# Nanobody variants against the Haemophilus influenzae usher protein

The target was the usher protein of Haemophilus influenzae.

Target sequence: MIDFETKRNRLVLFNLTRTNGELLPMASEAYDEQGQFVGYVVQNGVLFAGGLQQPKGTIKVSWGNGEQNQCHFDYSVNLDNATQMQQYEKVCQ

Starting nanobody sequence: EVQLVESGGGLVQPGGSLTLSCAASGFTFDNTPMAWYRQAPGKKRELVAIIIIYDRTGYMDSVKGRFTISRDNAKNSVYLQMNSLRAEDTAVYYCARFVPRRGFGGPRHISWGQGTLVTVSS

Here is the predicted structure of the unmutated complex.
Amino acid sequence: MIDFETKRNRLVLFNLTRTNGELLPMASEAYDEQGQFVGYVVQNGVLFAGGLQQPKGTIKVSWGNGEQNQCHFDYSVNLDNATQMQQYEKVCQ
Amino acid sequence: EVQLVESGGGLVQPGGSLTLSCAASGFTFDNTPMAWYRQAPGKKRELVAIIIIYDRTGYMDSVKGRFTISRDNAKNSVYLQMNSLRAEDTAVYYCARFVPRRGFGGPRHISWGQGTLVTVSS
């Protein structure tokens, strides 16, 4: 085996809250600045972002149509082949 | 054509267990996000459990610790193991496939099965 890690695991976790302190809904969808899908909120407001192509940028999150059902946050993360799962706290505005 | 076929529903006593299965066809199943929803009489359809890439899972609060979603890519199937069933779990359960939007704000496409009825009653 050349590599014990599962292939190039670039999963980054974001613990997201809205400005009112509420957690984002399960199955909320996240997108990068180019509109590319990057992950889902799965549990406890945690976004599992497995499609990030850039180490820095803005993620937009949506759980429905219209501005009242979306928010965004800026991020700066390490996308190399990390041995630990990276997890960040963010407010999604 | 996408098809999702649920099975495993039935009548069970409170505290009992059931395993729901969903056989999928007509799309590339591997790593496609899948979910179980349920709809009780007079209620809106609600998301029960989701499974995404790397088998990461999420559950609605009322089923955490009692229900387990899983998948078998070799069989193109997703499962819902339901333990410690309660009367409030009575509903039609639907398997669902999520397709991510092609861009922010676009319509989400959700494929649904026909549903399988779970009744929890003495």

None of these nanobodies was made or assayed; all structures and binding effects are predictions.

## 1. F104Y

F104Y added a hydroxyl to a ring in the nanobody's CDR3 that lay against target Y31, K60, V61, S62 and Q70. Predicted binding was weaker. No reliable pose emerged, but the site may disfavor a polar tip.

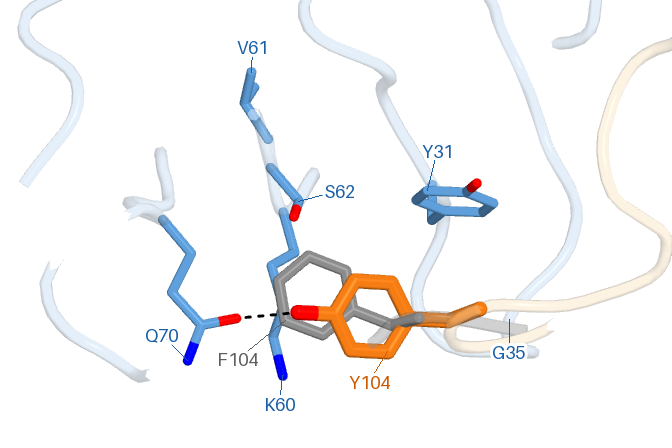
F104Y, with the old side chain gray, the new one orange, and target Y31, G35, K60, V61, S62 and Q70 blue. Dashes in these pictures mark polar contacts in a single prediction; some don't hold up in repeat predictions, and the text doesn't count them.

## 2. R56Q + R101G + F104I

Before these mutations, binder R56 in CDR2 touched target F48, R101 in CDR3 met target Y31 and formed a salt bridge with target E29, and F104 lay beside target Y31. The combination was predicted to be neutral and was not kept. Q56 still reached target F48, G101 hydrogen-bonded through its backbone to target E29 and Y31, and I104 retained most of the ring's contacts, which may explain the tolerance.

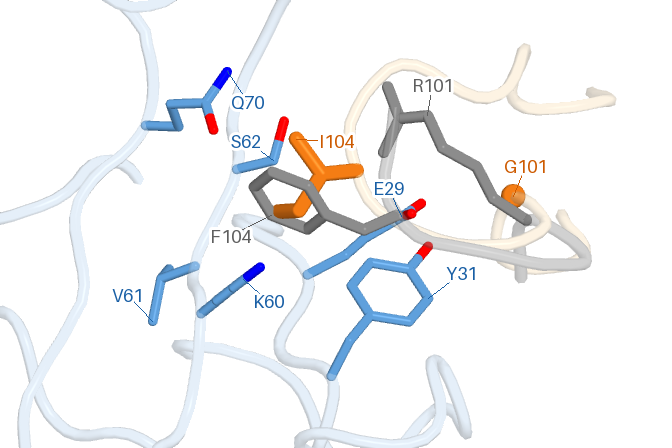
F104I and R101G near target E29, Y31, K60 and S62.

## 3. F104E

F104E put a carboxylate where the ring had met target Y31, K60 and their neighbors. The result was a predicted loss. The complex could not be modelled confidently, though a preference for nonpolar side chains would fit this and both earlier designs.

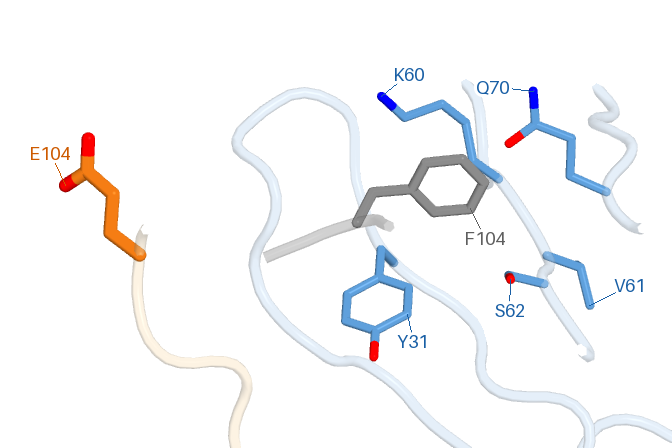
F104E overlaid on the parent's pose, near target Y31, K60 and S62.

## 4. Y59T

Y59T shortened a CDR2 residue whose backbone hydrogen-bonded to target Q43. It was predicted to diminish binding and gave no dependable pose. Threonine has the same backbone groups, so that bond alone does not explain the loss.

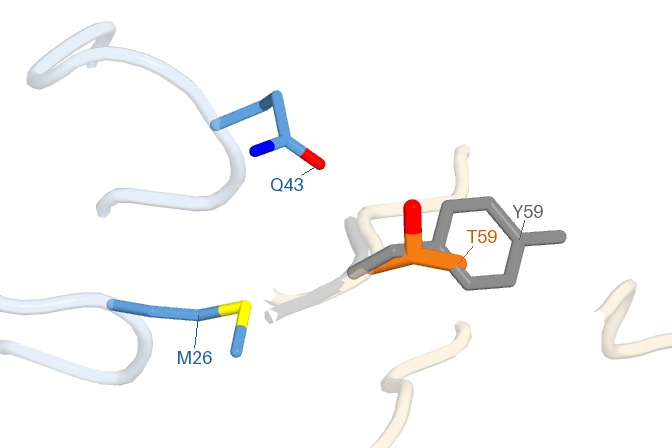
Y59T overlaid on the parent's pose, near target M26 and Q43.

## 5. Y59Q

Y59Q replaced the same tyrosine, beside target Q43, with a flexible amide. Predicted binding was much weaker. Placement was again uncertain; the ring may help support the local backbone.

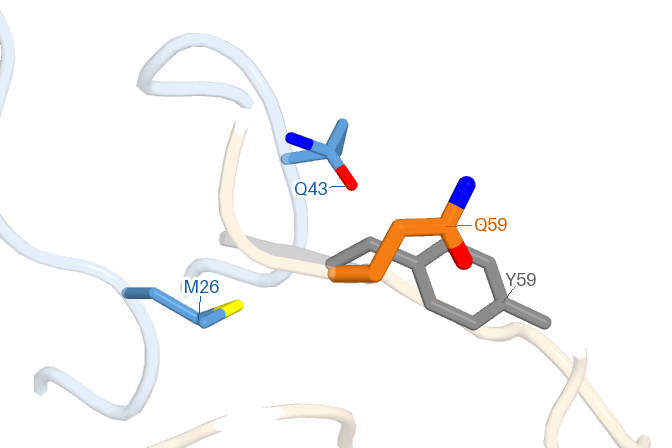
Y59Q overlaid on the parent's pose, near target M26 and Q43.

## 6. Y59F + R101I + G103R

This design altered Y59 beside target Q43, R101 at target E29 and Y31, and CDR3 residue G103, which grazed target Y31 and G35. It was predicted to be strongly deleterious. With three mutations and no trustworthy pose, the cause remained unresolved.

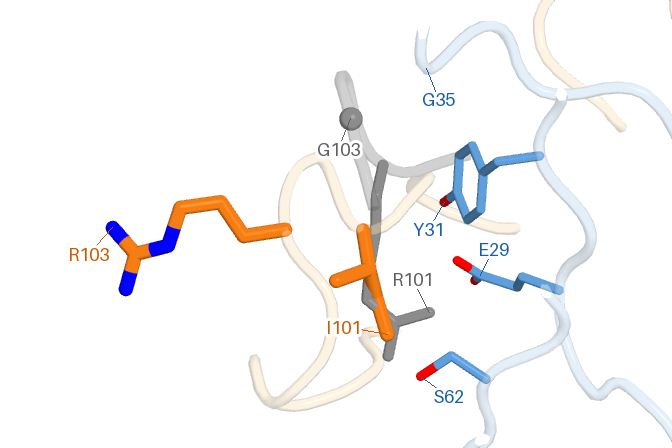
R101I and G103R near target E29, Y31, G35 and S62.

## 7. F98L

F98L reduced a CDR3 side chain that rested on target A27 and Y40. Predicted binding was stronger, and this design replaced the start as the parent sequence. Leucine only brushed target Y40, so added contact did not explain the gain; the phenyl ring may have fitted awkwardly.

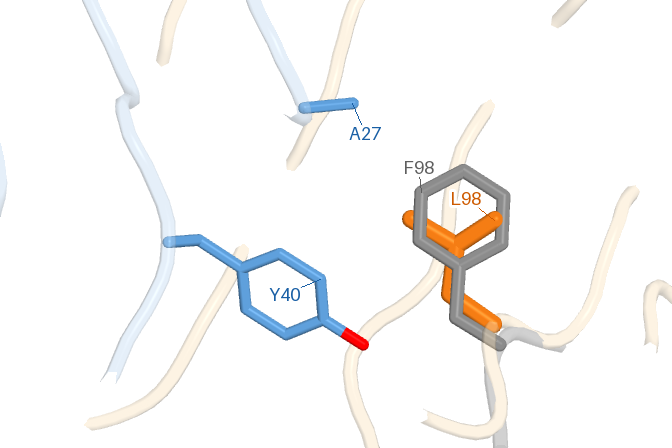
F98L beside target A27 and Y40.

## 8. I53F + I110H

These mutations replaced isoleucines in CDR2 and CDR3, neither in lasting contact with the target. The pair was predicted to boost binding, and both were carried forward. F53 settled against target F4 and F48, while H110 skimmed target E29. Aromatic packing is a plausible cause, although neither mutation was tried alone.

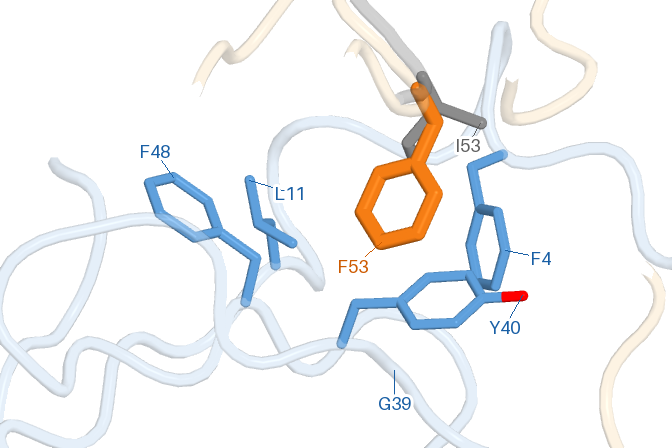
I53F among target F4, L11, Y40 and F48.

## 9. P100Q

P100Q replaced the CDR3 proline lying against target F37. A large predicted loss followed. Glutamine kept that contact and added packing and a hydrogen bond with target Y40, so the contacts do not account for it. Proline's rigidity may have held the loop in shape.

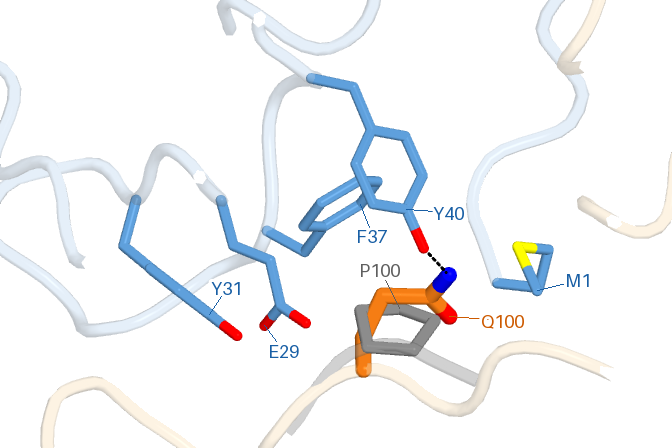
P100Q near target Y31, F37 and Y40.

## 10. Y54F

Y54F removed the hydroxyl from a CDR2 tyrosine that touched target F4, R8 and L11 and hydrogen-bonded to the backbone of target F4. Predicted binding was essentially unchanged, and the parent sequence stayed. F54 retained packing only with target L11, suggesting that the hydrogen bond was dispensable.

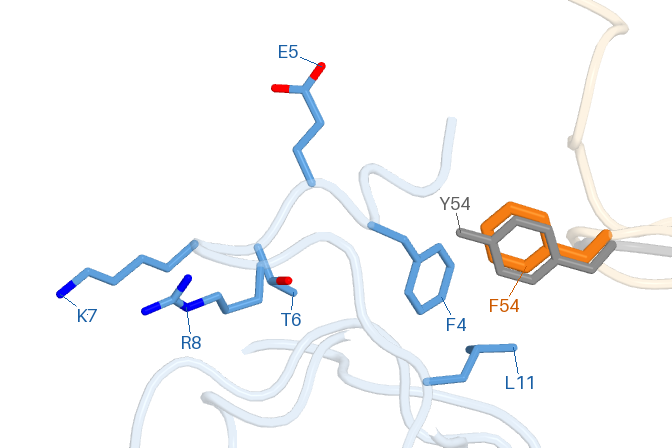
Y54F near target F4, K7, R8 and L11.

## 11. I50F + Y59I + R101L

In the parent sequence, I50 in CDR2 contacted target M26 and A27, Y59 bonded to target Q43, and R101 engaged target E29 and Y31. Replacing all three was predicted to diminish binding sharply. F50 additionally reached target V42, but I59 lost its hydrogen bond, L101 lost its links to target E29, and framework L47 left target M26. The loss fits the other Y59 replacements, though no single mutation was isolated.

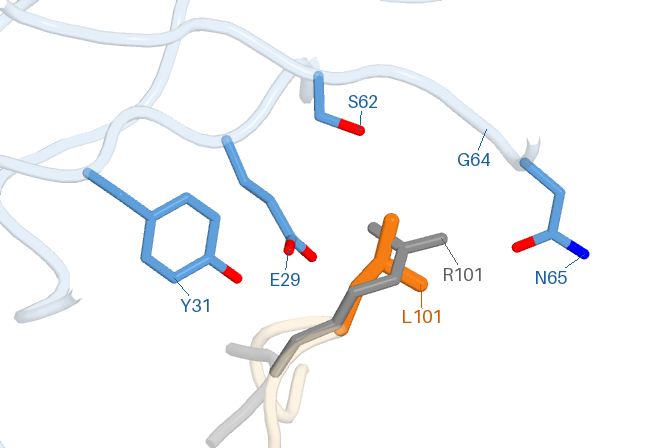
R101L near target E29, Y31, S62 and N65.

## 12. L98H

L98H introduced a polar ring where leucine had lightly touched target Y40. It was predicted to be deleterious. Histidine packed against and hydrogen-bonded to that tyrosine, but binder I52, Y54 and F104 lost contact with target F48, R8 and V61, respectively. A ring here may have shifted the rest of the interface.

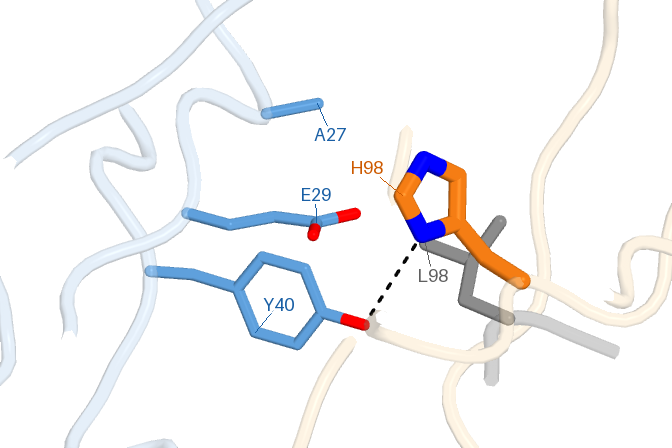
L98H beside target A27, E29 and Y40.

## 13. I52F + G103S

These mutations enlarged I52, seated in CDR2 against target Y40, V42 and F48, and G103, at the edge of target Y31 and G35. Predicted binding was far weaker. S103 remained peripheral, whereas F52 and F53 both lacked contact with target F48, and I50 left target A27. Crowding at position 52 seems likely, but serine may have contributed.

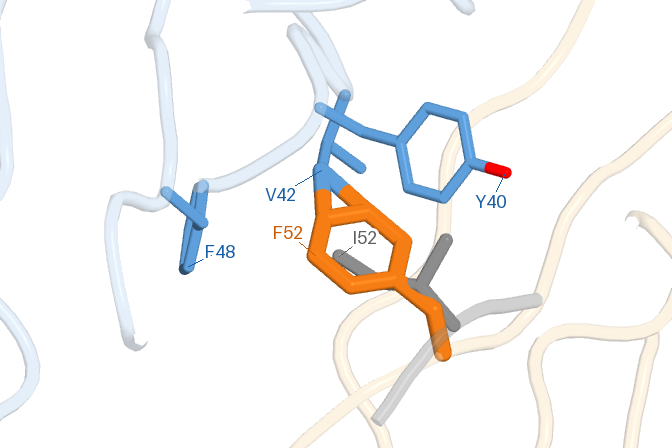
I52F beside target Y40, V42 and F48.

## 14. F53R + T57W

F53R placed a charge where the ring met target F4 and F48, while T57W enlarged a CDR2 residue that grazed target V42 and Q43. The predicted loss was large, and no convincing pose was found. Lost aromatic packing, excess bulk or both could have been responsible.

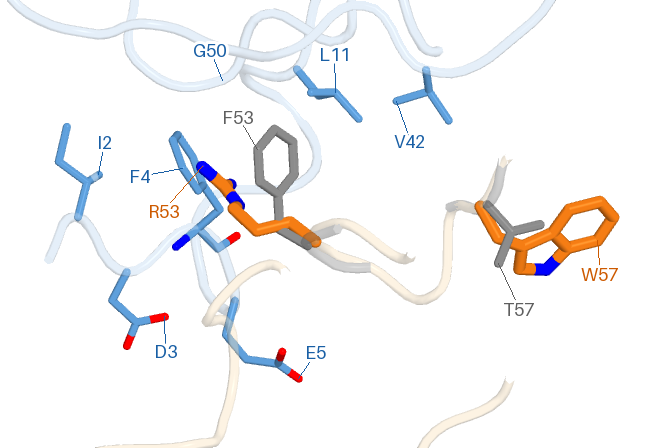
F53R and T57W overlaid on the parent's pose, near target F4, L11 and V42.

## 15. G103E

G103E added an acidic side chain where glycine had scarcely met target Y31 and G35. It was predicted to be neutral and was not retained. E103 made no persistent contact, probably facing solvent, and binder R108 lost its salt bridge to target E29 without evident net cost.

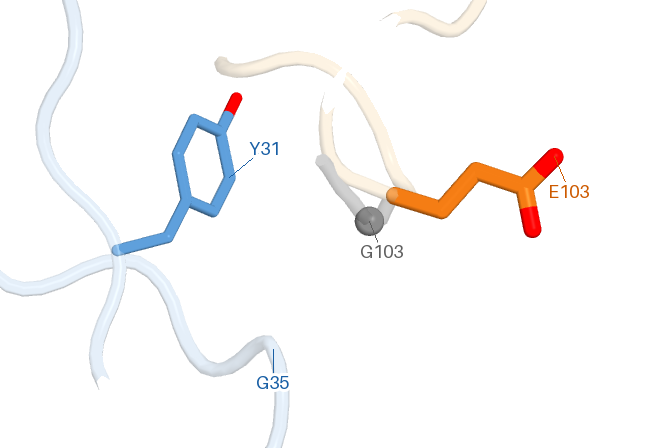
G103E near target Y31 and G35.

## 16. L98F + F104G

L98F restored phenylalanine where leucine brushed target Y40, and F104G removed the ring spanning target Y31, K60, V61, S62 and Q70. Together they were predicted to be highly deleterious. F98 regained packing with target A27 and Y40, but G104 made only glancing contacts. Reversing design 7 and emptying the site at position 104 probably both mattered.

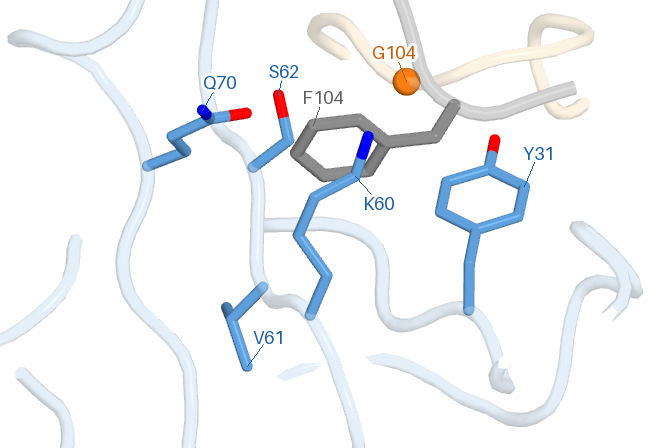
F104G near target Y31, K60, V61, S62 and Q70.

## 17. F53Y + R56I + L98R

This design changed F53, on target F4 and F48; R56, also on target F48; and L98, near target Y40. Predicted binding was stronger, and all three mutations entered the parent sequence.

Y53 lay against target L11 and F48 and hydrogen-bonded to the backbones of target Y40 and F48. I56 covered target V42 and F48, while R98 formed a salt bridge with target E29 and a hydrogen bond to the backbone of target A27. Well-matched polar groups and broader nonpolar packing may both have helped, but their shares could not be separated.

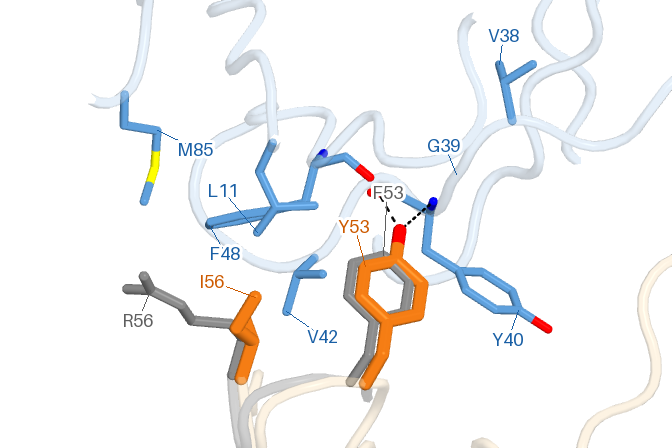
F53Y and R56I among target L11, Y40, V42 and F48.

## 18. Y54A

Y54A removed the ring lying along target F4, K7, R8 and L11. It was predicted to diminish binding greatly. Alanine made no stable contact, and neighboring Y53 lost its hydrogen bonds to the target backbone. Since phenylalanine had been tolerated earlier, the ring probably mattered both for packing and for positioning Y53.

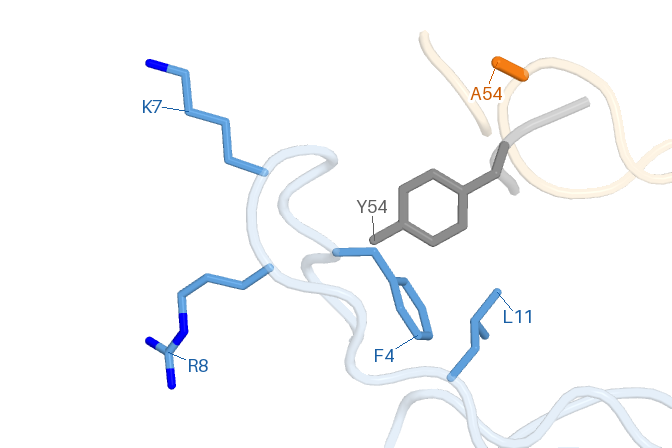
Y54A near target F4, K7, R8 and L11.

## 19. R98I

R98I removed the arginine bonded to target E29 and the backbone of target A27. Predicted binding was about the same, so arginine stayed. Isoleucine rested against target Y40, as did binder Y53, suggesting that packing could substitute for the polar bonds.

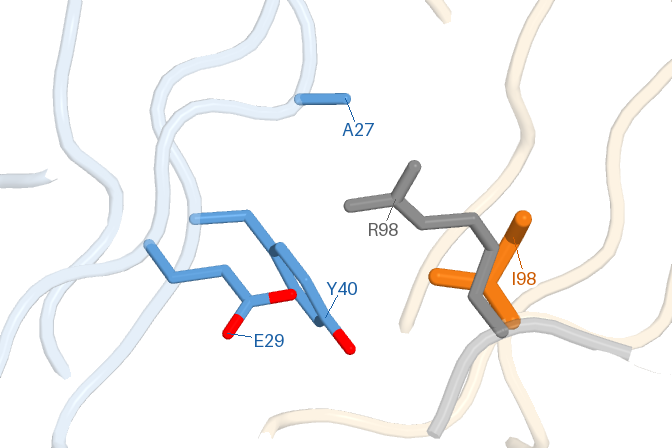
R98I beside target A27, E29 and Y40.

## The final sequence and the target's preferences

Design 17 was the best overall, with far stronger predicted binding than the start. Relative to the start, it carried I53Y + R56I + F98R + I110H, and its interface was modelled with confidence.

Final nanobody sequence: EVQLVESGGGLVQPGGSLTLSCAASGFTFDNTPMAWYRQAPGKKRELVAIIIYYDITGYMDSVKGRFTISRDNAKNSVYLQMNSLRAEDTAVYYCARRVPRRGFGGPRHHSWGQGTLVTVSS

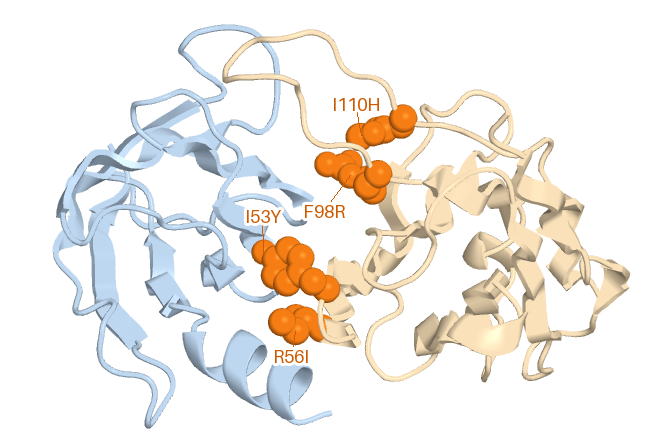
The final complex, with the target pale blue, the binder pale orange, and side chains differing from the start as orange spheres.

In CDR2, the predictions favored aromatic residues at 53 and 54, facing target F48, L11 and the helix bearing F4, K7 and R8. The best design paired these with isoleucines at 50, 52 and 56, covering target M26, A27, Y40, V42 and F48, and kept tyrosine at 59.

In CDR3, they favored proline at 100 against target F37 and a substantial nonpolar side chain at 104 beside target Y31 and K60. Position 98 accepted leucine, arginine or isoleucine, whereas rings fared worse than leucine. R101 and R108 engaged target E29, although no individual salt bridge appeared essential.

The predictions argued against replacing binder Y59 or P100, removing the ring at 54, or making 104 polar. Less certainly, since other mutations accompanied them, they disfavored larger residues at 50 and 52, arginine at 53 and tryptophan at 57. Added hydrogen bonds alone did not ensure a predicted gain; preserving loop shape and neighboring packing seemed to matter more.